Q: The target is a DUF2442 domain-containing protein from Senegalimassilia: MAVCSREWDIGLDVVAVCADANHTVVVTWTDGFVGRFDVASYLEHCPASWQHVLDAGYFQQVRIAETGDTIEWPEGQDVAPETLYEQAIPIDAAR

The starting binder is this nanobody, numbered sequentially along its chain: QWQLVESGGGLVQAGGSLRLSCTASGFTLDDNANGWYRQTAGNEREWVAFIKAFGTTLYADSVKGRFTISRDNAKNTVYLQMNSLKPEDTAVYYCATGVVEDDEVEVYWGQGTPVTVSS

A model of the two together, with the target as the first chain:
């Protein structure tokens, strides 16, 4: 069997996640980066059964995954750790 | 003491270029995401450019194609090369690094370096 080519694990952990407007989440990593991730856009590449992640109430239940390196929802929907980190964009700072 | 020290700001005519520098002391920039923000009076500090721990760079739409962020890990310094400057780029520019302490992010800021672009 071919060896899995997943040696590109980020090596960073998530320390916080909050649901935010427009089906985005704000995520904080151990390197101090705080970024906004567009969940709706990500789900366009996932099975259609995952679209209910965007339902009001359920979306708010986002949490740090048990692996510590990404986010998940209670029924097991998650984001690939590398994708979450690399596609998150910075947020503006409050005054 | 952890410090970020910016330099390179000043007065420049529209179409000109400036290179901002931000040197860290007391900690290693390579271990952290680093970025540049800018602020005009009465407004929030808006992000301009970021370089993440693995070297991925991001730019605000308003500066894409004109600004380039880079990092020299041997000098513990982040640079912002600003080309084709416009009067709307006038702002105080800040270097920032987030650091996680006790599962909370603390953002360390430089003193700010003013940039004025005259028409």
């Amino acid at each position: 069997m071919a060896v899995c080519s997943r040696e590109w694990d980020i090596g960073l952990d998530v320390v916080a996640v909050c649901a935010d407007a427009n089906h985005t989440v704000v995520v904080t990593w151990t390197d101090g980066f705080v970024g906004r991730f567009d969940v709706a856009s990500y789900l366009e590449h996932c099975p259609a059964s995952w679209q209910h992640v965007l339902d009001a109430g359920y979306f708010q239940q986002v949490r740090i995954a048990e692996t510590g390196d990404t986010i998940e929802w209670p029924e097991g929907q998650d984001v690939a750790p590398e994708t979450l980190y690399e596609q998150a964009i910075p947020i503006d700072a409050a005054r | 003491q952890w410090q970020l020290v910016e330099s390179g700001g000043g007065l420049v005519q529209a179409g000109g270029s400036l290179r901002l520098s931000c040197t860290a002391s007391g900690f290693t920039l390579d271990d952290n995401a680093n970025g540049w923000y800018r602020q005009t009076a009465g407004n929030e500090r808006e992000w301009v450019a970021f370089i993440k721990a693995f070297g991925t760079t991001l730019y605000a739409d308003s500066v894409k194609g004109r600004f380039t962020i880079s990092r020299d890990n041997a000098k513990n310094t982040v640079y912002l090369q600003m080309n084709s400057l416009k009067p709307e780029d006038t702002a105080v520019y800040y270097c920032a690094t987030g650091v996680v302490e006790d599962d909370e992010v603390e953002v360390y800021w430089g003193q700010g370096t003013p940039v004025t672009v005259s028409s």

A: All structures and effects on binding here are computed predictions, not measurements.

Q: Evaluate the effect of F54W on the binder's affinity for the target.

A: No discernible effect is predicted, so the starting design remains the reference. In CDR2, Phe54 rests against the target's Ile10 and Leu12. Tryptophan keeps only Leu12, and the binder's Trp47 loses touch with target Ile91. The larger ring brings no apparent advantage.

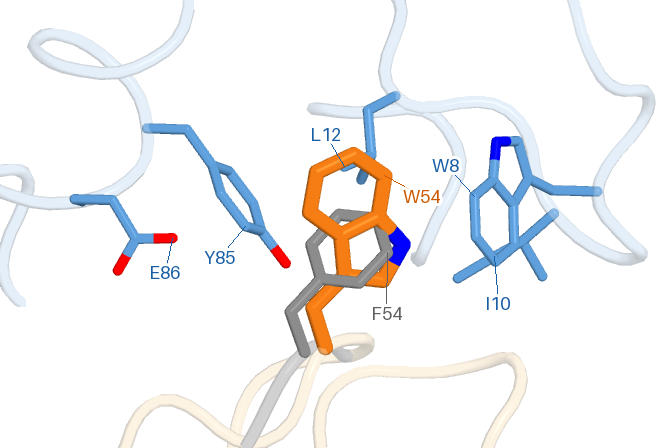
F54W, with the old side chain in gray, the new one in orange, and target Trp8, Ile10, Leu12, Tyr85 and Glu86 in blue. Here and below, any dashes link polar atoms that lie close in one sampled model; the text follows the consensus of the predictions, so the two can differ.

Q: Tell me plainly whether A33R helps or harms binding.

A: It harms predicted binding severely. Ala33, in CDR1, forms a backbone-to-backbone hydrogen bond with target Asp31 and lies against target Phe33. The arginine mutant cannot be placed reliably on the target. With the backbones so close, there is probably too little room for a long, charged side chain.

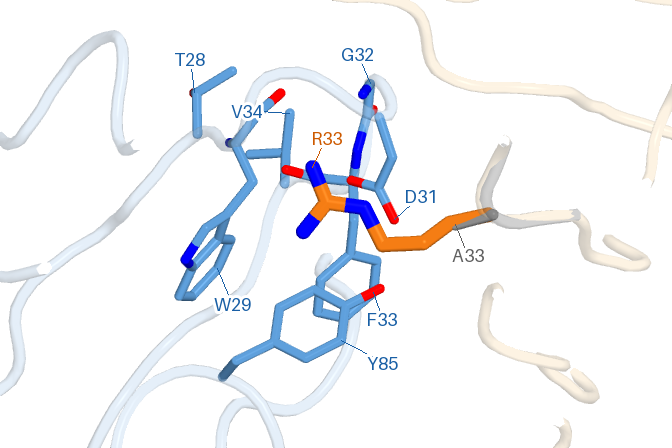
A33R, overlaid on the reference pose, with target residues including Asp31, Gly32 and Phe33.

Q: Briefly: A53H and binding?

A: No effect is expected. Like alanine, histidine at this CDR2 position touches target Asp31 and hydrogen-bonds through its backbone to target Tyr85. The ring fits but finds no new partner.

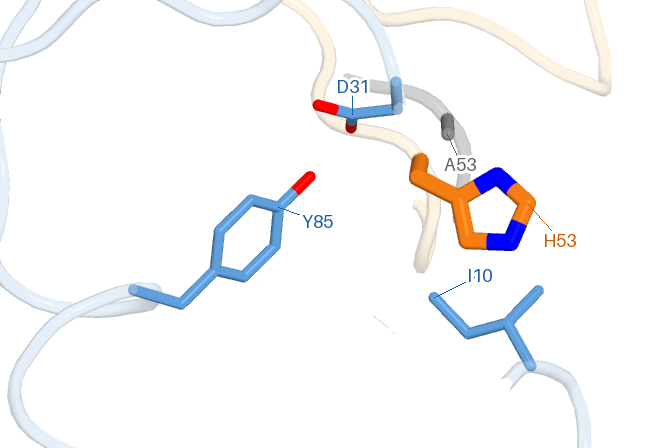
A53H beside target Ile10, Asp31 and Tyr85.

Q: How does N32Q affect affinity?

A: Computed affinity stays about the same. Asn32 in CDR1 only grazes target Asp31. The longer glutamine also brushes target Gly32, but these contacts seem too light to matter.

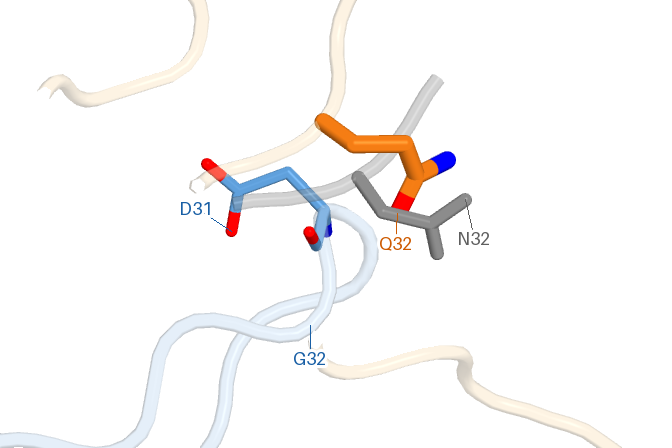
N32Q with target Asp31 and Gly32.

Q: Does V105L help or harm?

A: It helps predicted binding, and this mutant becomes the reference. Val105 in CDR3 lies against Thr28, Gly32 and Val34 on the target's strands. Leucine keeps Thr28 and Gly32 but gives up Val34, so the contacts alone do not explain the gain. Its longer reach or different branching may suit this surface.

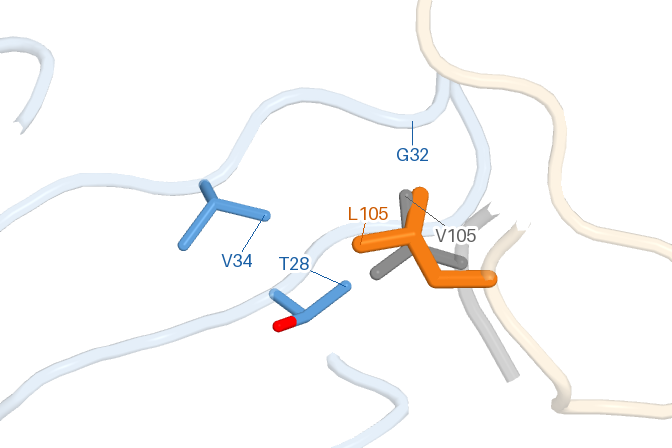
V105L with target Thr28, Gly32 and Val34.

Q: In short, what does K52L do to binding?

A: It greatly impairs it, by prediction. Lys52 in CDR2 lies along the target's Phe33 and Tyr85 and hydrogen-bonds to the target backbone at Tyr85, Glu86 and Ala88. With leucine, no dependable arrangement of the complex emerges. Lysine's amino group probably anchors backbone carbonyls near the end of the target helix, which a hydrocarbon cannot do.

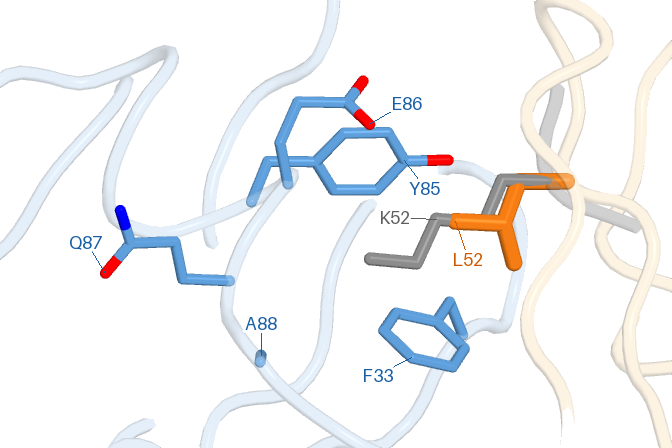
K52L, overlaid on the reference pose, with target Phe33 and Tyr85 through Ala88.

Q: Evaluate the effect of L58K on affinity.

A: Predicted affinity decreases. Leu58 in CDR2 sits against target Pro90. Lysine keeps that contact, reaches target Ile89, as the binder's Trp47 now does too, and hydrogen-bonds to the backbone of target Glu86. However, the binder's Lys52 loses its bonds to target Glu86 and Ala88. The new lysine may be competing with Lys52 for the same stretch of backbone.

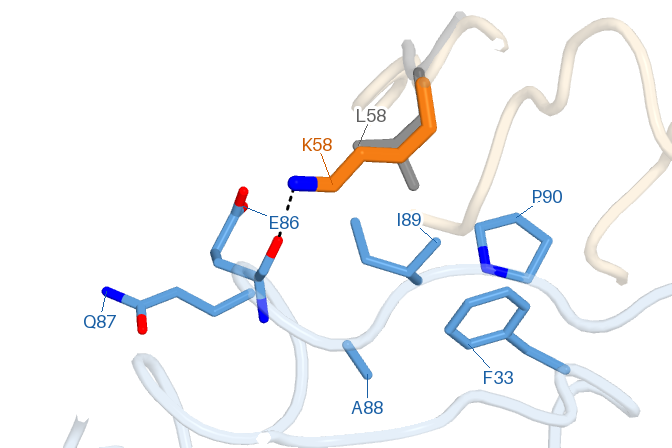
L58K with target Phe33 and Glu86 through Pro90.

Q: Tell me plainly whether G98F helps or harms.

A: It does great harm to modelled binding. Gly98 in CDR3 makes only glancing contact with target Asp31 and Gly32, yet the mutant has no trustworthy placement. There may be no space for a ring, or the loop may need glycine's backbone flexibility.

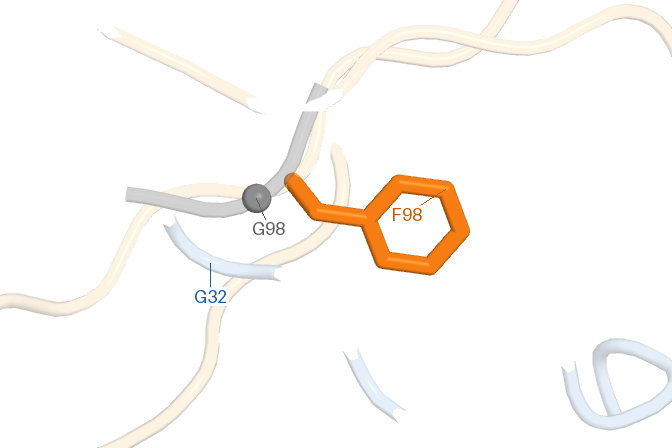
G98F near target Gly32.

Q: Briefly: K52V and binding?

A: It is predicted to impair it badly. Valine cannot supply the hydrogen bonds that Lys52 gives the target backbone, and the complex again has no reliable geometry. Together with the leucine mutant, this suggests that hydrophobic contact with target Phe33 and Tyr85 would not be enough.

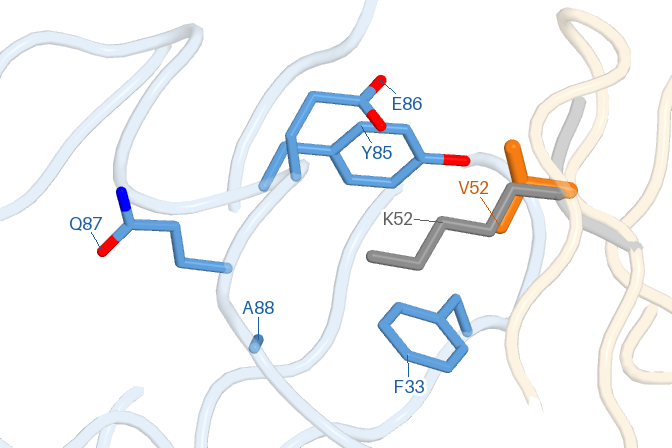
K52V, superimposed on the reference pose, with target Phe33 and Tyr85 through Ala88.

Q: What is the effect of N32H on affinity?

A: None is discernible in the prediction. Histidine skims target Asp31 just as asparagine does. Elsewhere, the binder's framework Tyr37 picks up a contact with target Ala93, without evident benefit.

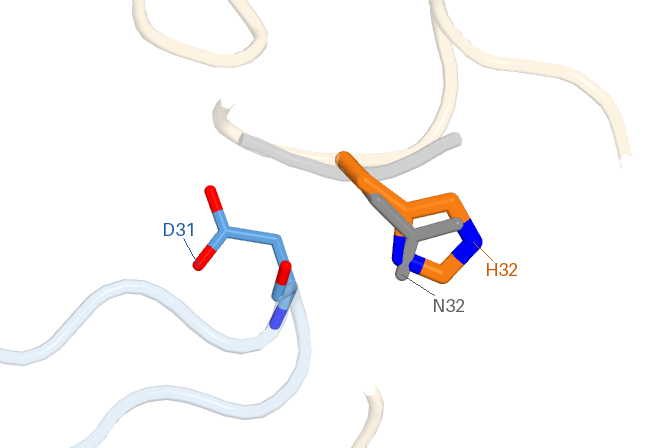
N32H beside target Asp31.

Q: Is E106Y a help or a harm to binding?

A: Neither, really, as modelled. Neither glutamate nor tyrosine at this CDR3 position makes lasting contact with the target, which probably explains why trading a charge for a ring matters so little.

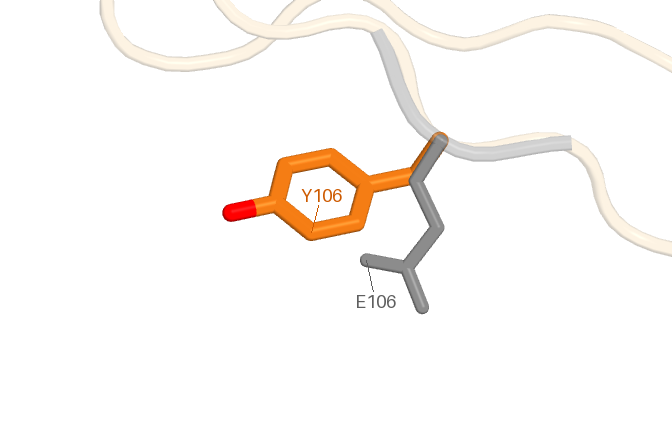
E106Y, with no target residue near enough to draw.

Q: And the binder's D31S, briefly?

A: No effect on binding is predicted. The binder's Asp31, in CDR1, only brushes the target's own Asp31, and serine does likewise. Removing an acid near another acid might relieve repulsion, but this contact appears too marginal for that to count.

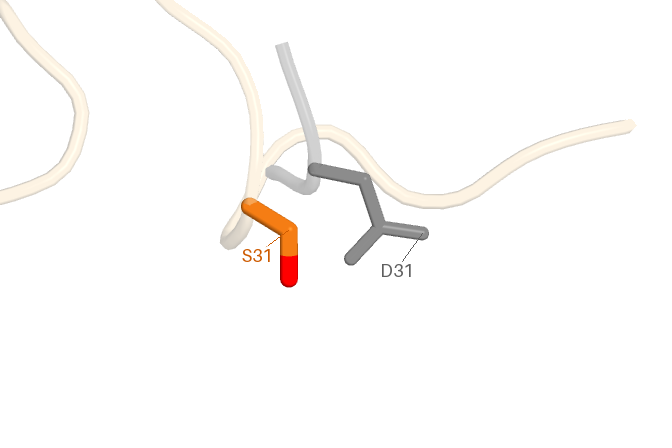
D31S, with no target residue within drawing range.

Q: Evaluate what G98Y does to affinity.

A: Expected affinity decreases sharply. Glycine's light contact with target Asp31 and Gly32 gives way to a complex that cannot be modelled with confidence. Tyrosine fares like phenylalanine despite its hydroxyl, pointing again to bulk or lost flexibility.

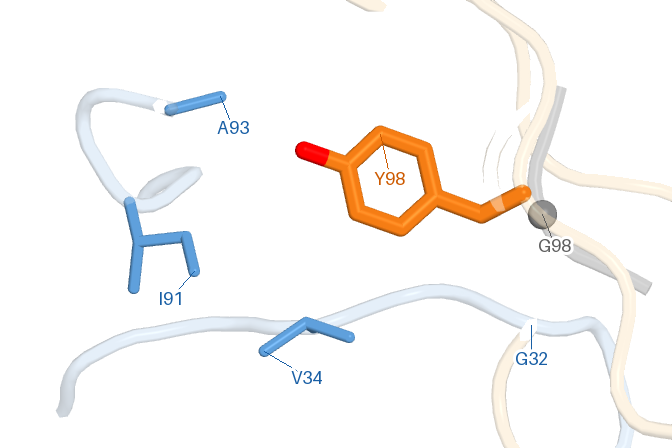
G98Y with target Gly32, Val34, Ile91 and Ala93.

Q: Does A33M help or harm binding?

A: It harms it, according to the prediction. Methionine preserves alanine's backbone hydrogen bond with target Asp31 and its contact with target Phe33, and adds target Gly32. No lost contact explains the decline. Crowding is a plausible cause, and would also fit the more severe result with arginine.

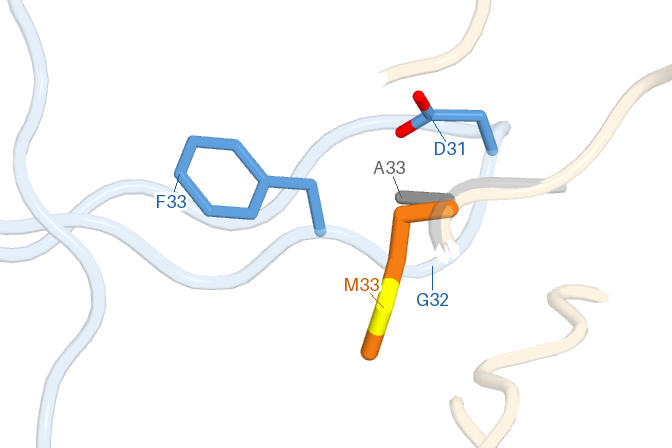
A33M with target Asp31, Gly32 and Phe33.

Q: Briefly: T56I and binding?

A: It improves predicted binding and joins V105L in the reference. Thr56 in CDR2 touches target Glu86 and hydrogen-bonds to it. Isoleucine gives up that bond but lies against both Tyr85 and Glu86 in the target helix. The binder's Ala53 and Phe54 also settle against target Tyr85, and its Tyr37 meets target Ala93. Meanwhile, its Lys52 loses the bond to the target's Glu86 backbone, and its Ala53 leaves target Asp31. Fuller nonpolar enclosure of the target tyrosine seems to outweigh those losses.

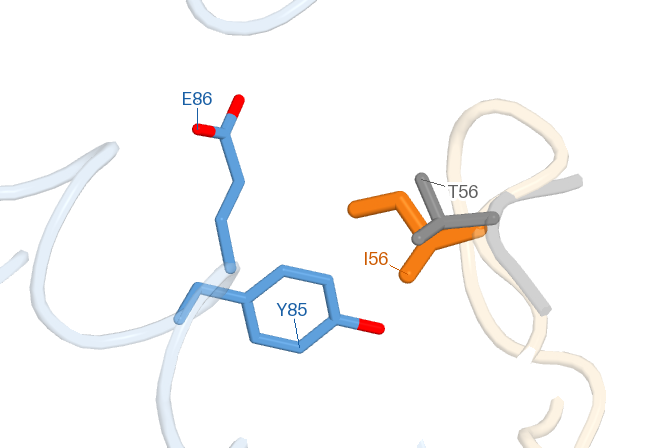
T56I with target Tyr85 and Glu86.

Q: How does K52E affect affinity?

A: Computed affinity falls steeply. Glutamate still touches target Phe33 and Tyr85, but lysine's hydrogen bonds to the target backbone at Tyr85 and Ala88 disappear. The binder's Ala53 and Phe54 also lose target Tyr85, and its Trp47 loses target Ile91. A carboxylate cannot donate hydrogen bonds to carbonyls, so the missing donor is the likely link with the leucine and valine mutants.

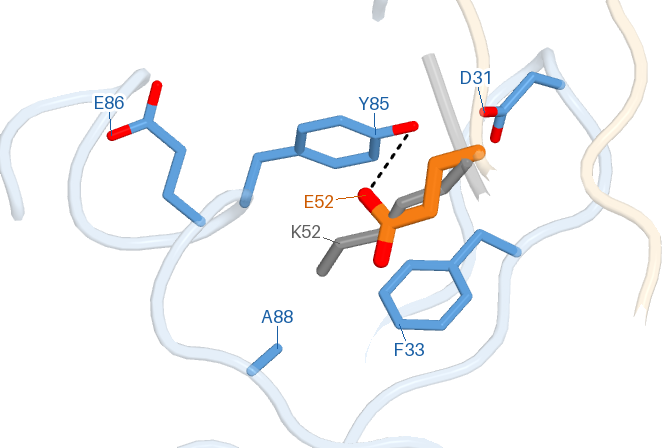
K52E with target Asp31, Phe33, Tyr85, Glu86 and Ala88.

Q: Tell me plainly whether L105Q helps or harms.

A: Neither, in the prediction, so leucine stays. Glutamine keeps the contacts with target Thr28 and Gly32, regains target Val34 and hydrogen-bonds to the target's Gly32 backbone. That bond may offset the cost of partly burying a polar group. Since glutamine roughly matches leucine, and leucine beats valine, reach or shape may matter more here than hydrophobicity.

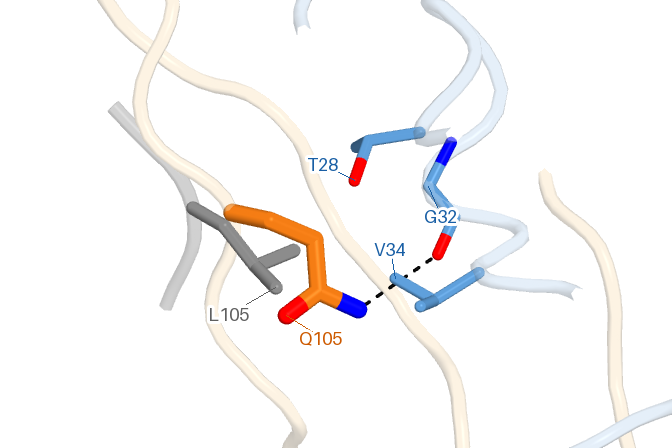
L105Q with target Thr28, Gly32 and Val34.

Q: In short, what does F54W do to binding in the current reference?

A: No effect is predicted, and phenylalanine stays. The binder's Phe54 now lies against target Trp8, Ile10 and Tyr85. Tryptophan keeps Ile10 and Tyr85 while exchanging Trp8 for target Glu82 and Glu86, apparently an even trade.

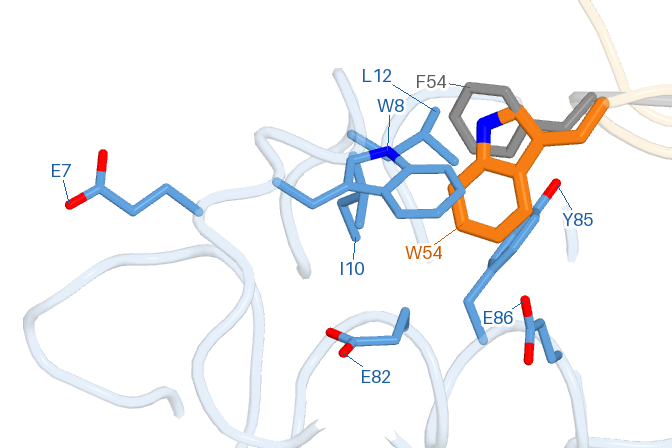
F54W with target residues including Trp8, Ile10, Glu82, Tyr85 and Glu86.

Q: Which design is best overall?

A: The one carrying the mutations V105L and T56I: QWQLVESGGGLVQAGGSLRLSCTASGFTLDDNANGWYRQTAGNEREWVAFIKAFGITLYADSVKGRFTISRDNAKNTVYLQMNSLKPEDTAVYYCATGVVEDDELEVYWGQGTPVTVSS

Its predicted binding is far better than the starting design's, though confidence in the modelled interface is only moderate.

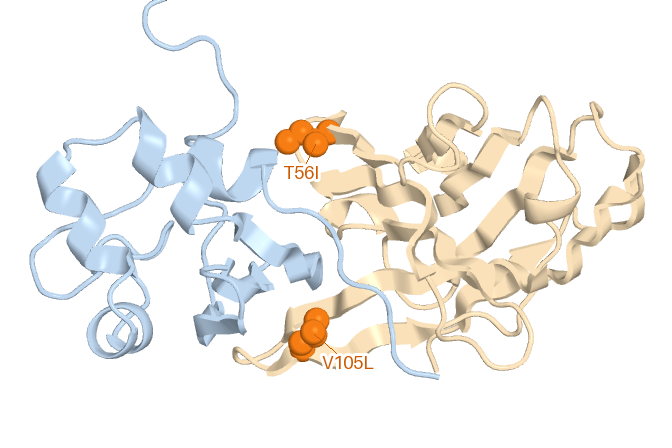
The whole final complex, with the target in pale blue, the binder in pale orange, and the side chains changed by V105L and T56I as orange spheres.

Q: What does this target want from a binder?

A: The predictions favor a CDR2 built around Lys52, which donates hydrogen bonds to the target backbone at Tyr85 and Ala88. Around it, they favor nonpolar contact with target Tyr85, from isoleucine at binder position 56 along with Ala53 and an aromatic ring at 54. Against the target's strands, they prefer leucine to valine at binder position 105, with glutamine doing about as well as leucine. They also favor keeping the binder's Ala33 and Gly98 small.

The modelled interface further rests on the binder's Trp47, Phe50 and Leu58 around target Pro90, its Tyr37, Trp109 and Arg45 backbone at target Ala93, and its Val100 against target Val15 and Thr30. Of these, only Leu58 is probed by a mutation.

The predictions argue against replacing the binder's Lys52 with a hydrophobic or acidic residue, placing another lysine at 58, or adding bulk at 33 or 98. They are largely indifferent to the mutations tried at binder positions 31, 32 and 106, which have little or no contact with the target.